# Shaping a nanobody around a phenylalanine

Let's begin with a phenylalanine. It sits on a loop of our target, a bacterial cytoplasmic protein, in a site that combines aromatic side chains with several lysines. Our binder is a nanobody, numbered sequentially along its chain. Every structure and binding change we discuss is a computer's prediction, not a laboratory observation.

The target: MQPVIPDKNEFISLTTMKMPFGKYKGLRLVDLPEPYLVWFSRKGFPEGKLGRLLRTVYEIKLNGLEYLFKQK

The starting nanobody: QVKLEESGGGLVQAGGSLRLSCAASGSISGIYVMGWFRQAPGKEREFVADIIWSDGSKYYADSVKGRFTIYRDNYKNTVYLQMNSLKPEDTAVYYCNAWDSRTDEMYWGQGTQVTVSS

The two are predicted to dock like this:
Amino acid sequence: MQPVIPDKNEFISLTTMKMPFGKYKGLRLVDLPEPYLVWFSRKGFPEGKLGRLLRTVYEIKLNGLEYLFKQK
Amino acid sequence: QVKLEESGGGLVQAGGSLRLSCAASGSISGIYVMGWFRQAPGKEREFVADIIWSDGSKYYADSVKGRFTIYRDNYKNTVYLQMNSLKPEDTAVYYCNAWDSRTDEMYWGQGTQVTVSS
């Protein structure tokens, strides 16, 4: 079972990687609107690193763990 | 490398229609998504629509939903944008783009001008 809470390296990727295509191109993955992530969850996430990160962001938002992205 | 060539732009009166085409060539096996952005003078480039190559899923900007239709040719590496009920606000240079999910490379076409007169 994959944990919902990302490890340190994955967390860095989630907060720095930007969406490479589409309506929200250039937005950090953690800042993607939940409805857009739901759309991906229904059709399927992309393969590879982007897909894994998008799924992790989706699961974090689904479980109410967005405070993990709040950093100062 | 991937090359994108747009065509179909031009001058049209408000309420009219145009169809844009974008042909992809080269090493295209890794392309996950193709789509369109547009840029009006003095404004940032904005998303219009895209289509996911493997399953045909489509996503539209709110400003064009119901008026524009994106689709692909099943036998060609070509994406089309059918633009109906055009408004002066649709005036922009329209750019085709593609993203290769295997190499994480983004490709852009040269752009085609669409001008909608009132």
């Amino acid at each position: 079972m994959q944990p919902v809470i990302p490890d340190k390296n994955e967390f860095i990727s989630l907060t720095t990687m930007k969406m490479p295509f589409g309506k929200y191109k250039g937005l950090r993955l953690v800042d993607l609107p939940e409805p857009y992530l739901v759309w991906f969850s229904r059709k399927g996430f992309p393969e590879g690193k982007l897909g894994r990160l998008l799924r992790t962001v989706y699961e974090i938002k689904l479980n109410g763990l967005e405070y993990l992205f709040k950093q100062k | 490398q991937v090359k994108l060539e747009e065509s179909g732009g031009g001058l049209v009166q408000a309420g009219g229609s145009l169809r844009l085409s974008c042909a992809a060539s080269g090493s295209i096996s890794g392309i996950y998504v193709m789509g369109w952005f547009r840029q009006a003078p003095g404004k940032e480039r904005e998303f219009v629509a895209d289509i996911i190559w493997s399953d045909g899923s489509k996503y539209y900007a709110d400003s064009v939903k119901g008026r524009f239709t994106i689709y692909r040719d099943n036998y060609k590496n070509t994406v089309y944008l059918q633009m109906n009920s055009l408004k002066p606000e649709d005036t922009a240079v329209y750019y085709c783009n593609a993203w290769d999910s295997r190499t994480d490379e983004m490709y852009w076409g040269q752009g085609t001008q669409v001008t909608v007169s009132s």

That phenylalanine is the target's Phe21. A script chooses substitutions, and each round is compared with the best design so far, the reference. Substituted positions always belong to the nanobody, and the residues they touch belong to the target.

## 1. Tyr32Phe/Lys58Pro/Asp104Glu

In CDR1, Tyr32 rests against Phe21 and Pro46 and hydrogen-bonds to Lys43. Lys58 in CDR2 grazes Trp39, and Asp104 in CDR3 grazes Pro20. The predicted effect is positive, and all three substitutions enter the reference.

Phe32 gives up the hydrogen bond but adds Phe40 and Phe45, a greasy setting that plausibly suits a plain ring. Pro58 still grazes Trp39, while Glu104 brushes Lys49 and Leu50. We cannot divide the credit.

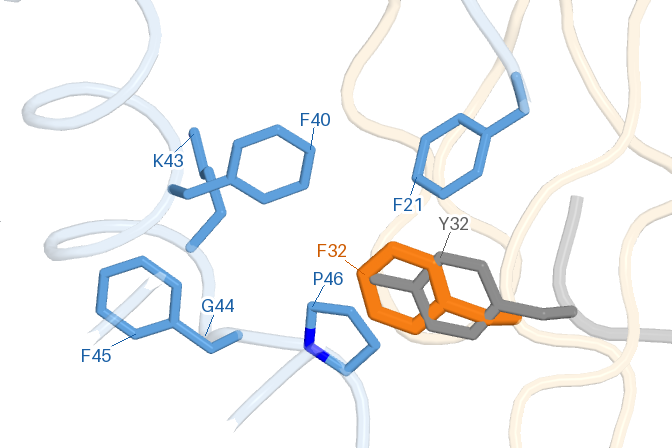
Tyr32Phe, old side chain gray and new orange, with target residues including Phe21, Phe40 and Phe45 in blue. These views use one predicted model apiece and draw its polar contacts as dashes; only those that persist from model to model count as bonds in the text.

## 2. Trp53Ile/Trp99Tyr

Trp53 in CDR2 has no lasting contact, whereas Trp99 in CDR3 meets Pro20, Phe21, Pro46 and Leu50. The predicted effect is neutral, so the reference stays. Ile53 remains unengaged and Tyr99 loses only Pro46, suggesting that a smaller ring can serve.

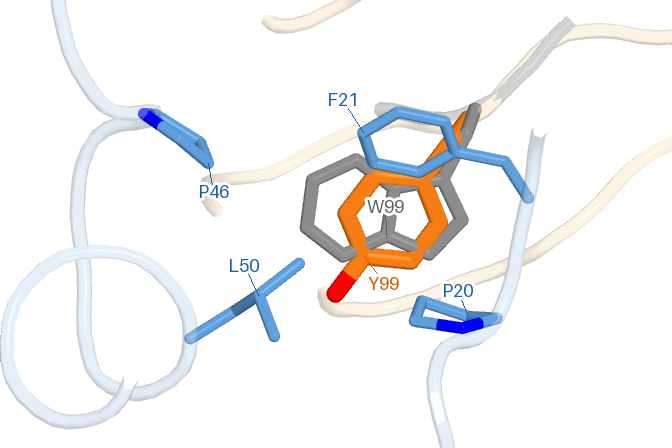
Trp99Tyr beside Pro20, Phe21, Pro46 and Leu50.

## 3. Phe32Ile/Asp55Trp

Phe32 nestles among Phe21, Phe40, Phe45 and Pro46, and Asp55 in CDR2 skims Lys43. Here the predicted effect is strongly negative. Trp55 gains Gly44 and a hydrogen bond to the Lys43 backbone, but Ile32 keeps only Pro46. Losing the aromatic packing probably outweighs those gains.

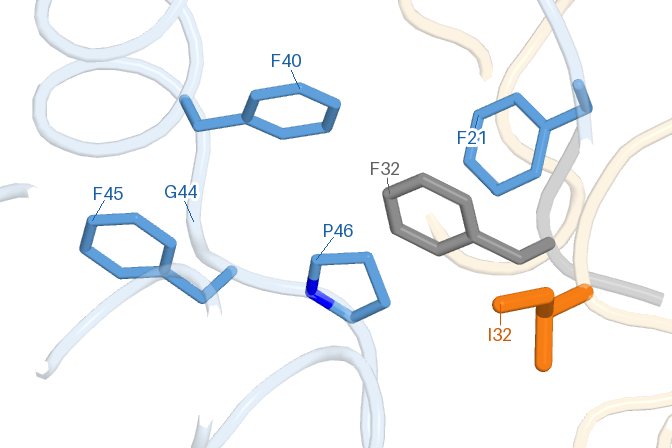
Phe32Ile with Phe21, Phe40, Phe45 and Pro46.

## 4. Asp50Thr/Met106Tyr

Asp50 in CDR2 brushes Phe21 and Gly22, while Met106 in CDR3 leans on Phe21. The pair has a negative predicted effect. Thr50 disengages, Tyr106 adds Lys25, and the binder's Ile52 picks up Lys43. These contacts offer no clear explanation.

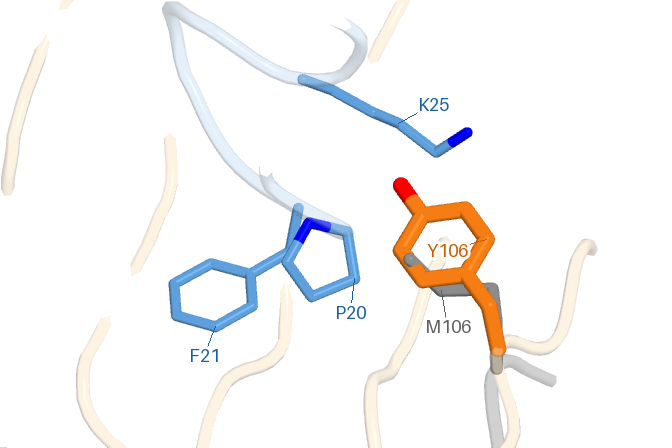
Met106Tyr near Pro20, Phe21 and Lys25.

## 5. Phe32Tyr/Glu104Gln

Phe32 occupies its phenylalanine cluster, and Glu104 lightly meets Lys49 and Leu50. The predicted effect comes out negative. Tyr32 keeps the packing and hydrogen-bonds to the Gly44 backbone, while Gln104 also skims Met17. Perhaps burying a hydroxyl is costly, or the charge near Lys49 is missed.

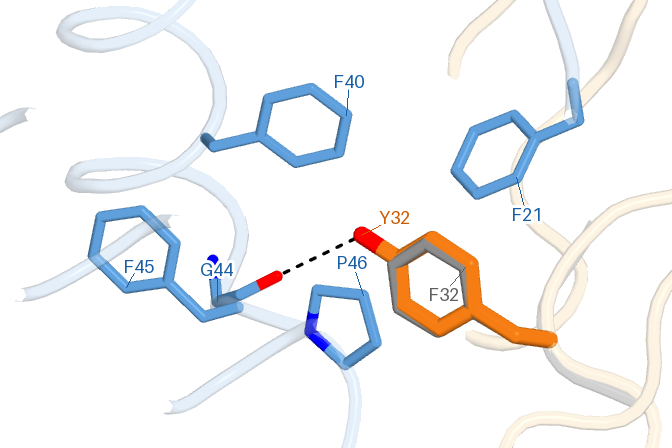
Phe32Tyr among Phe21, Phe40, Gly44 and Phe45.

## 6. Ser57Lys/Tyr59Asn

In CDR2, Ser57 touches Trp39 and hydrogen-bonds to Lys43, and Tyr59 covers Lys23, Tyr36 and Trp39. We get a negative predicted effect. Lys57 trades the hydrogen bond for a like charge beside Lys43, and Asn59 hardly reaches the aromatics. Either could hurt.

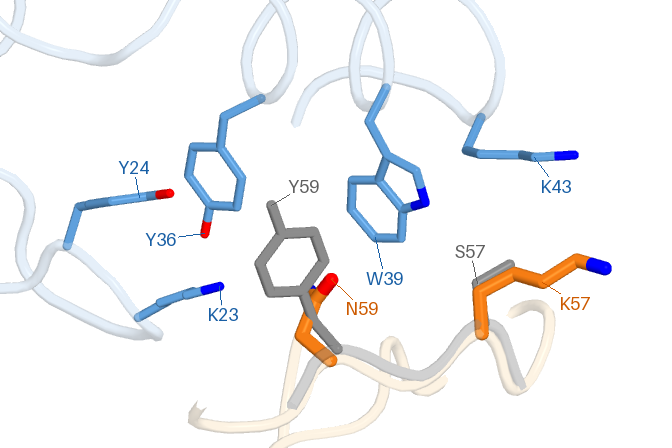
Ser57Lys/Tyr59Asn facing Lys23, Tyr36, Trp39 and Lys43.

## 7. Trp99Phe/Glu104Asp

Trp99 spans Pro20, Phe21, Pro46 and Leu50, with Glu104 at the edge of Lys49 and Leu50. Their replacement has a negative predicted effect. Phe99 loses Pro46, but so did tyrosine without apparent cost. Suspicion falls on the shorter Asp104, although its light contacts persist.

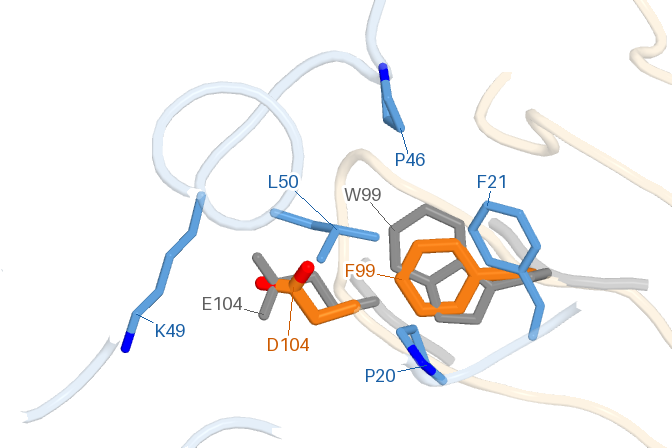
Trp99Phe/Glu104Asp with Phe21, Pro46, Lys49 and Leu50.

## 8. Phe32Tyr/Glu104Tyr

We return to Phe32 in its cluster and Glu104 beside Lys49 and Leu50. The predicted effect is large and negative. Tyr32 bonds to Gly44 but loses Phe45. Tyr104 settles against Met17, Lys49 and Leu50, hydrogen-bonding to the backbone of the latter two. Extra contacts evidently need not help, and the hydroxyl and lost charge remain suspects.

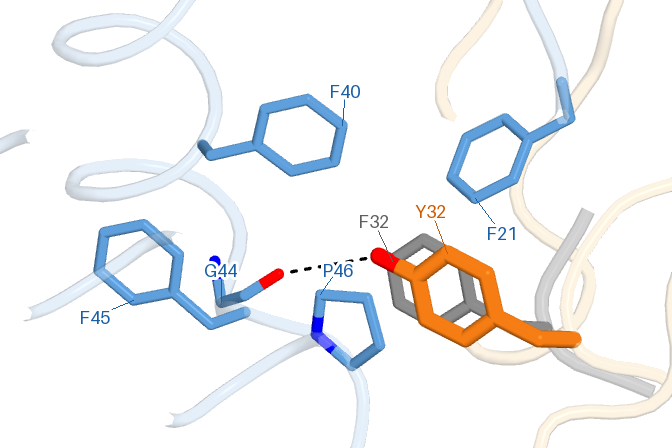
Phe32Tyr alongside Phe21, Phe40, Gly44 and Phe45.

## 9. Trp99Phe/Glu104Ala

Again we have Trp99 against Phe21 and its neighbours, and Glu104 near Lys49. The predicted effect is sharply negative, and the model cannot place the nanobody reliably. Only position 104 differs from round 7, so alanine appears less suitable there than aspartate, perhaps because it lacks the charge.

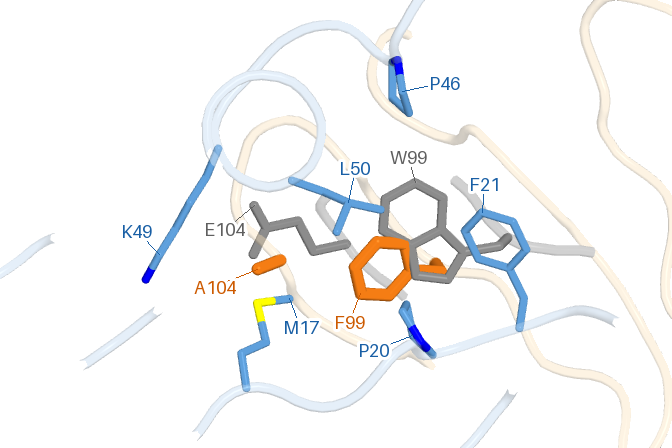
Trp99Phe/Glu104Ala near Phe21, Pro46, Lys49 and Leu50.

## 10. Phe32Met/Val33Tyr/Tyr59Trp

Phe32 and its CDR1 neighbour Val33 both touch Phe21, while Tyr59 lies across Lys23, Tyr36 and Trp39. Together, the substitutions have a strongly negative predicted effect. No dependable binding geometry emerges, so a lost ring and added bulk are only possible causes.

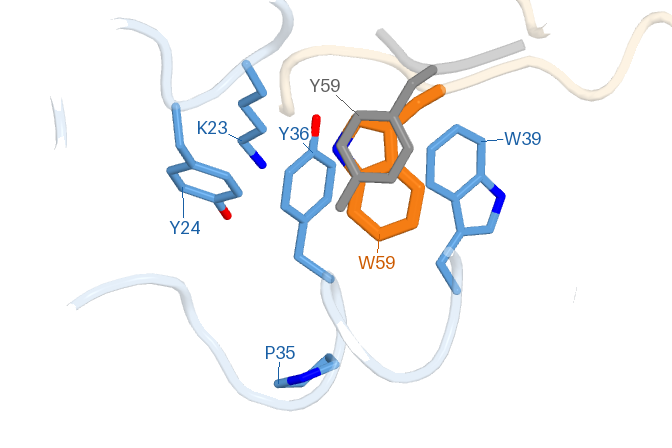
Tyr59Trp with Lys23, Tyr36 and Trp39.

## 11. Phe32Leu/Tyr59Pro

Phe32 contacts the phenylalanines, and Tyr59 the patch around Trp39. The predicted effect is heavily negative, with the complex left uncertain. Leucine may fill the cluster poorly, and proline may distort the strand.

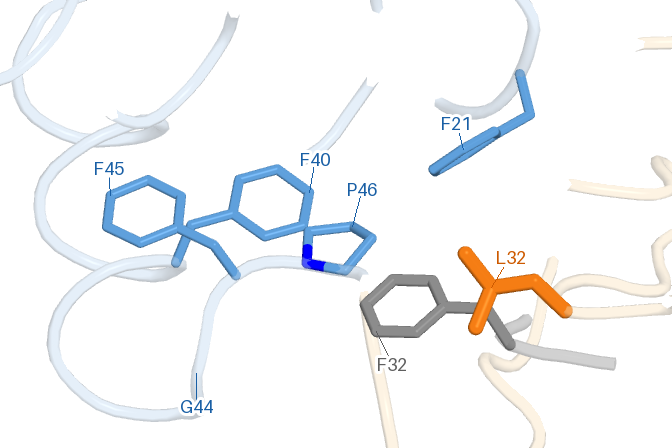
Phe32Leu beside Phe21, Phe40 and Phe45.

## 12. Trp99Tyr/Ser101Gly/Glu104Pro

Within CDR3, Trp99 presses on Phe21, Ser101 skims Pro46, Glu47 and Gly48, and Glu104 brushes Lys49. A large negative effect is predicted, without a trustworthy placement. Since Tyr99 was tolerated earlier, glycine and proline may be disturbing the loop's shape.

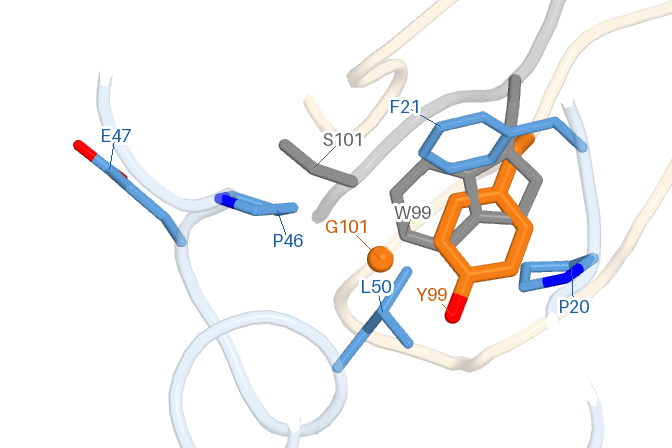
Trp99Tyr/Ser101Gly near Phe21, Pro46 and Glu47.

## 13. Trp99Met/Met106Leu

Trp99 and Met106 share Phe21 as a partner. The predicted effect proves strongly negative, and the docking is unresolved. Position 99 may need a ring, though Leu106 could contribute.

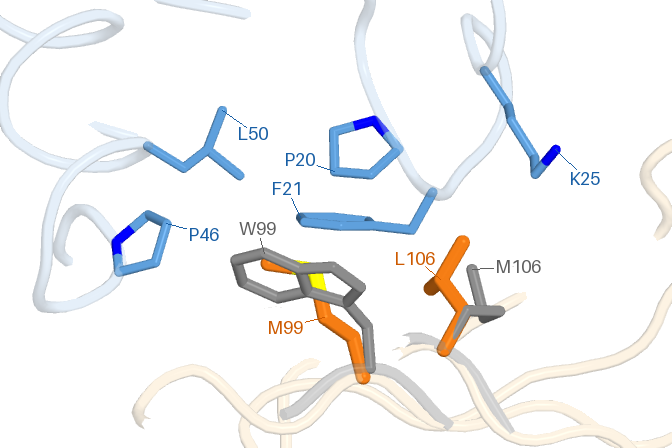
Trp99Met/Met106Leu, laid onto the earlier design's pose, with Pro20, Phe21 and Leu50.

## 14. Ser57Thr/Pro58Val/Ser101Lys

Ser57 bonds to Lys43, Pro58 grazes Trp39, and Ser101 skims the loop around Glu47. For this trio, the predicted effect is steeply negative. With no reliable complex to inspect, the cause stays open.

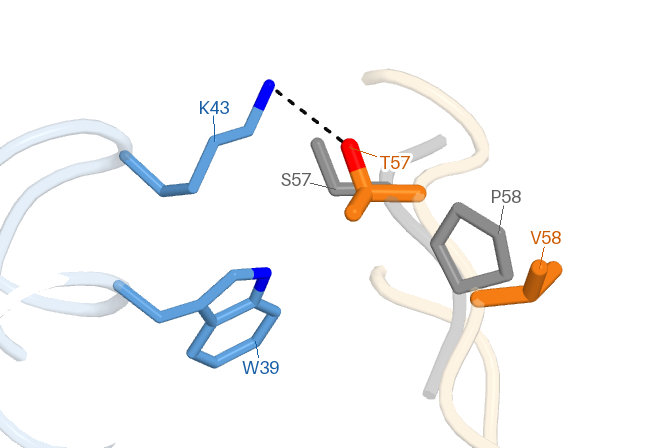
Ser57Thr/Pro58Val opposite Trp39 and Lys43.

## 15. Phe32Trp/Val33Ile/Ser57Leu

Phe32 sits in the cluster, Val33 touches Phe21, and Ser57 bonds to Lys43. The predicted effect is negative. Ile33 retains Phe21, but Trp32 misses Phe45, Leu57 cannot make the hydrogen bond, and the binder's Asp62 loses its salt bridge to Lys23. Larger side chains may shift the fit.

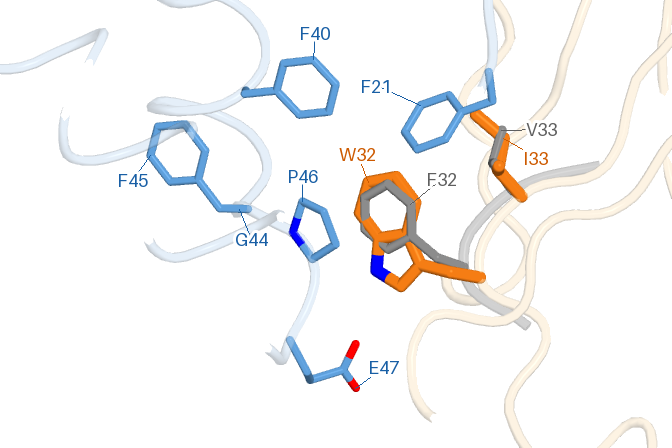
Phe32Trp/Val33Ile with Phe21, Phe40 and Phe45.

## 16. Phe32Tyr/Ser57Asn/Arg102Lys

Alongside Phe32 in the cluster and Ser57 at Lys43, we change Arg102 in CDR3, which brushes Glu47. This gives a strongly negative predicted effect. Lys102 still brushes Glu47, Tyr32 bonds to Gly44 but loses Phe45, and Asn57 lets go of Lys43. Those losses are the likelier causes.

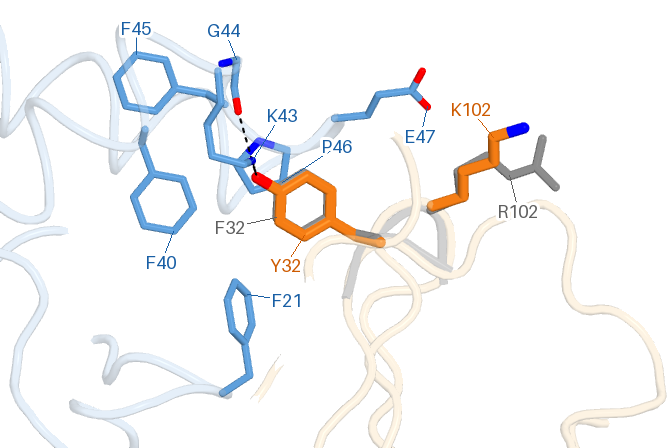
Phe32Tyr/Arg102Lys near Lys43, Gly44, Phe45 and Glu47.

## 17. Trp99Phe/Met106Ala

Trp99 and Met106 both lie against Phe21. The predicted effect is essentially nil, and we keep the reference. Phe99 holds Pro20, Phe21 and Leu50, while Ala106 loses contact. Methionine seems dispensable here, and the tolerance of Phe99 further implicates position 104 in rounds 7 and 9.

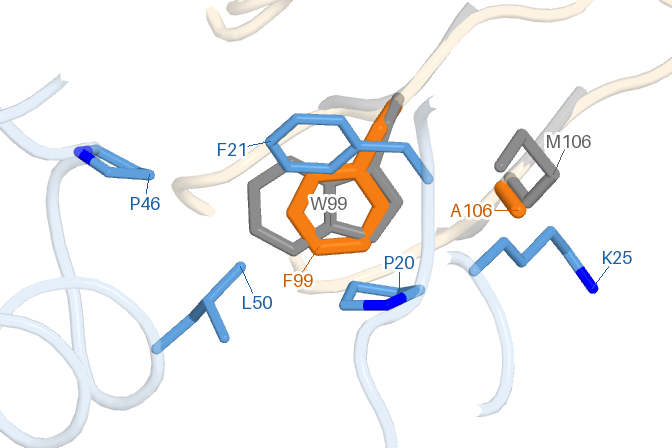
Trp99Phe/Met106Ala with Pro20, Phe21 and Leu50.

## 18. Phe32Gln/Ile52Asp/Ser57Lys

Phe32 fills the cluster, Ile52 in CDR2 rests on Trp39, and Ser57 bonds to Lys43. The predicted effect is severely negative, leaving no credible arrangement. Polar groups facing aromatic surfaces, and a lysine facing a lysine, are all plausible liabilities.

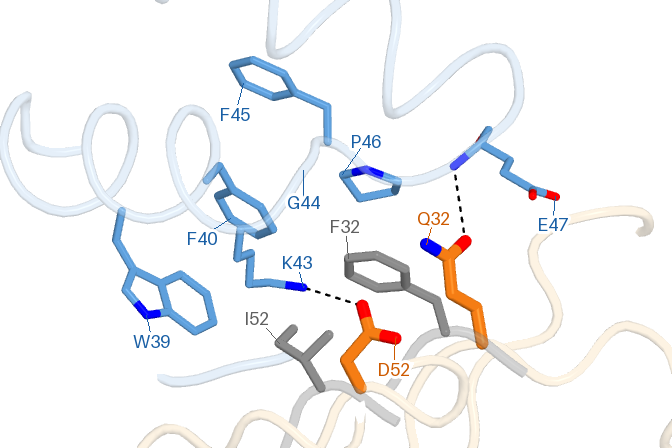
Phe32Gln/Ile52Asp beside Trp39, Phe40 and Phe45.

## 19. Tyr59Met/Ser101Glu

Tyr59 covers Lys23, Tyr36 and Trp39, and Ser101 skims Pro46, Glu47 and Gly48. The predicted effect is positive, and both substitutions are carried forward.

Met59 keeps the tyrosine's partners. Glu101 hydrogen-bonds to the Glu47 backbone despite the neighbouring like charge, and Glu104 gains a bond to the Leu50 backbone. Firmer anchoring of CDR3 may explain the gain, though neither substitution is tested alone.

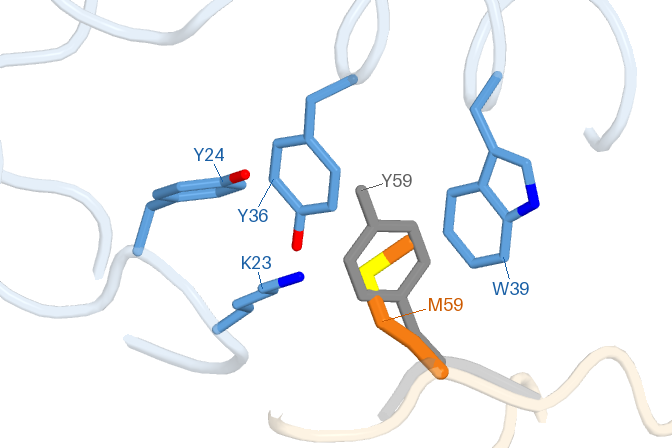
Tyr59Met against Lys23, Tyr36 and Trp39.

## What this target wants

The best design carries Tyr32Phe/Lys58Pro/Tyr59Met/Ser101Glu/Asp104Glu. Its predicted binding is far better than the starting nanobody's, with moderate confidence in the interface.

The final nanobody: QVKLEESGGGLVQAGGSLRLSCAASGSISGIFVMGWFRQAPGKEREFVADIIWSDGSPMYADSVKGRFTIYRDNYKNTVYLQMNSLKPEDTAVYYCNAWDERTEEMYWGQGTQVTVSS

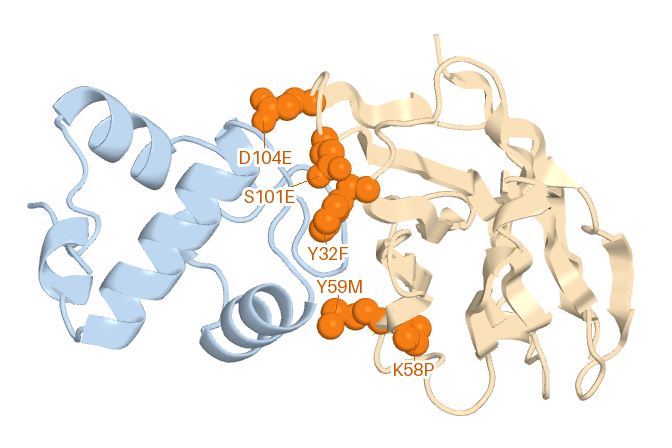
The final complex, target pale blue and binder pale orange, with side chains that differ from the start as orange spheres.

The predictions favor a hydrophobic centre around the target's Phe21. Give the binder phenylalanine at 32, reaching Phe40 and Phe45, and an aromatic ring at 99, whose size seems less important. Facing the target's Trp39, they favor hydrophobic side chains at 52 and 59, and a small serine at 57 that bonds to Lys43.

Around the rim, they favor glutamates at binder positions 101 and 104, bonding to the target's backbone. The final model also pairs the binder's Asp55, Asp62 and Arg102 with the target's Lys43, Lys23 and Glu47, respectively.

They disfavor designs that replace Phe32, enlarge Ser57, or shorten or neutralize Glu104. These substitutions always come with others, so treat them as patterns, and be wary of trading that central packing for extra contacts elsewhere.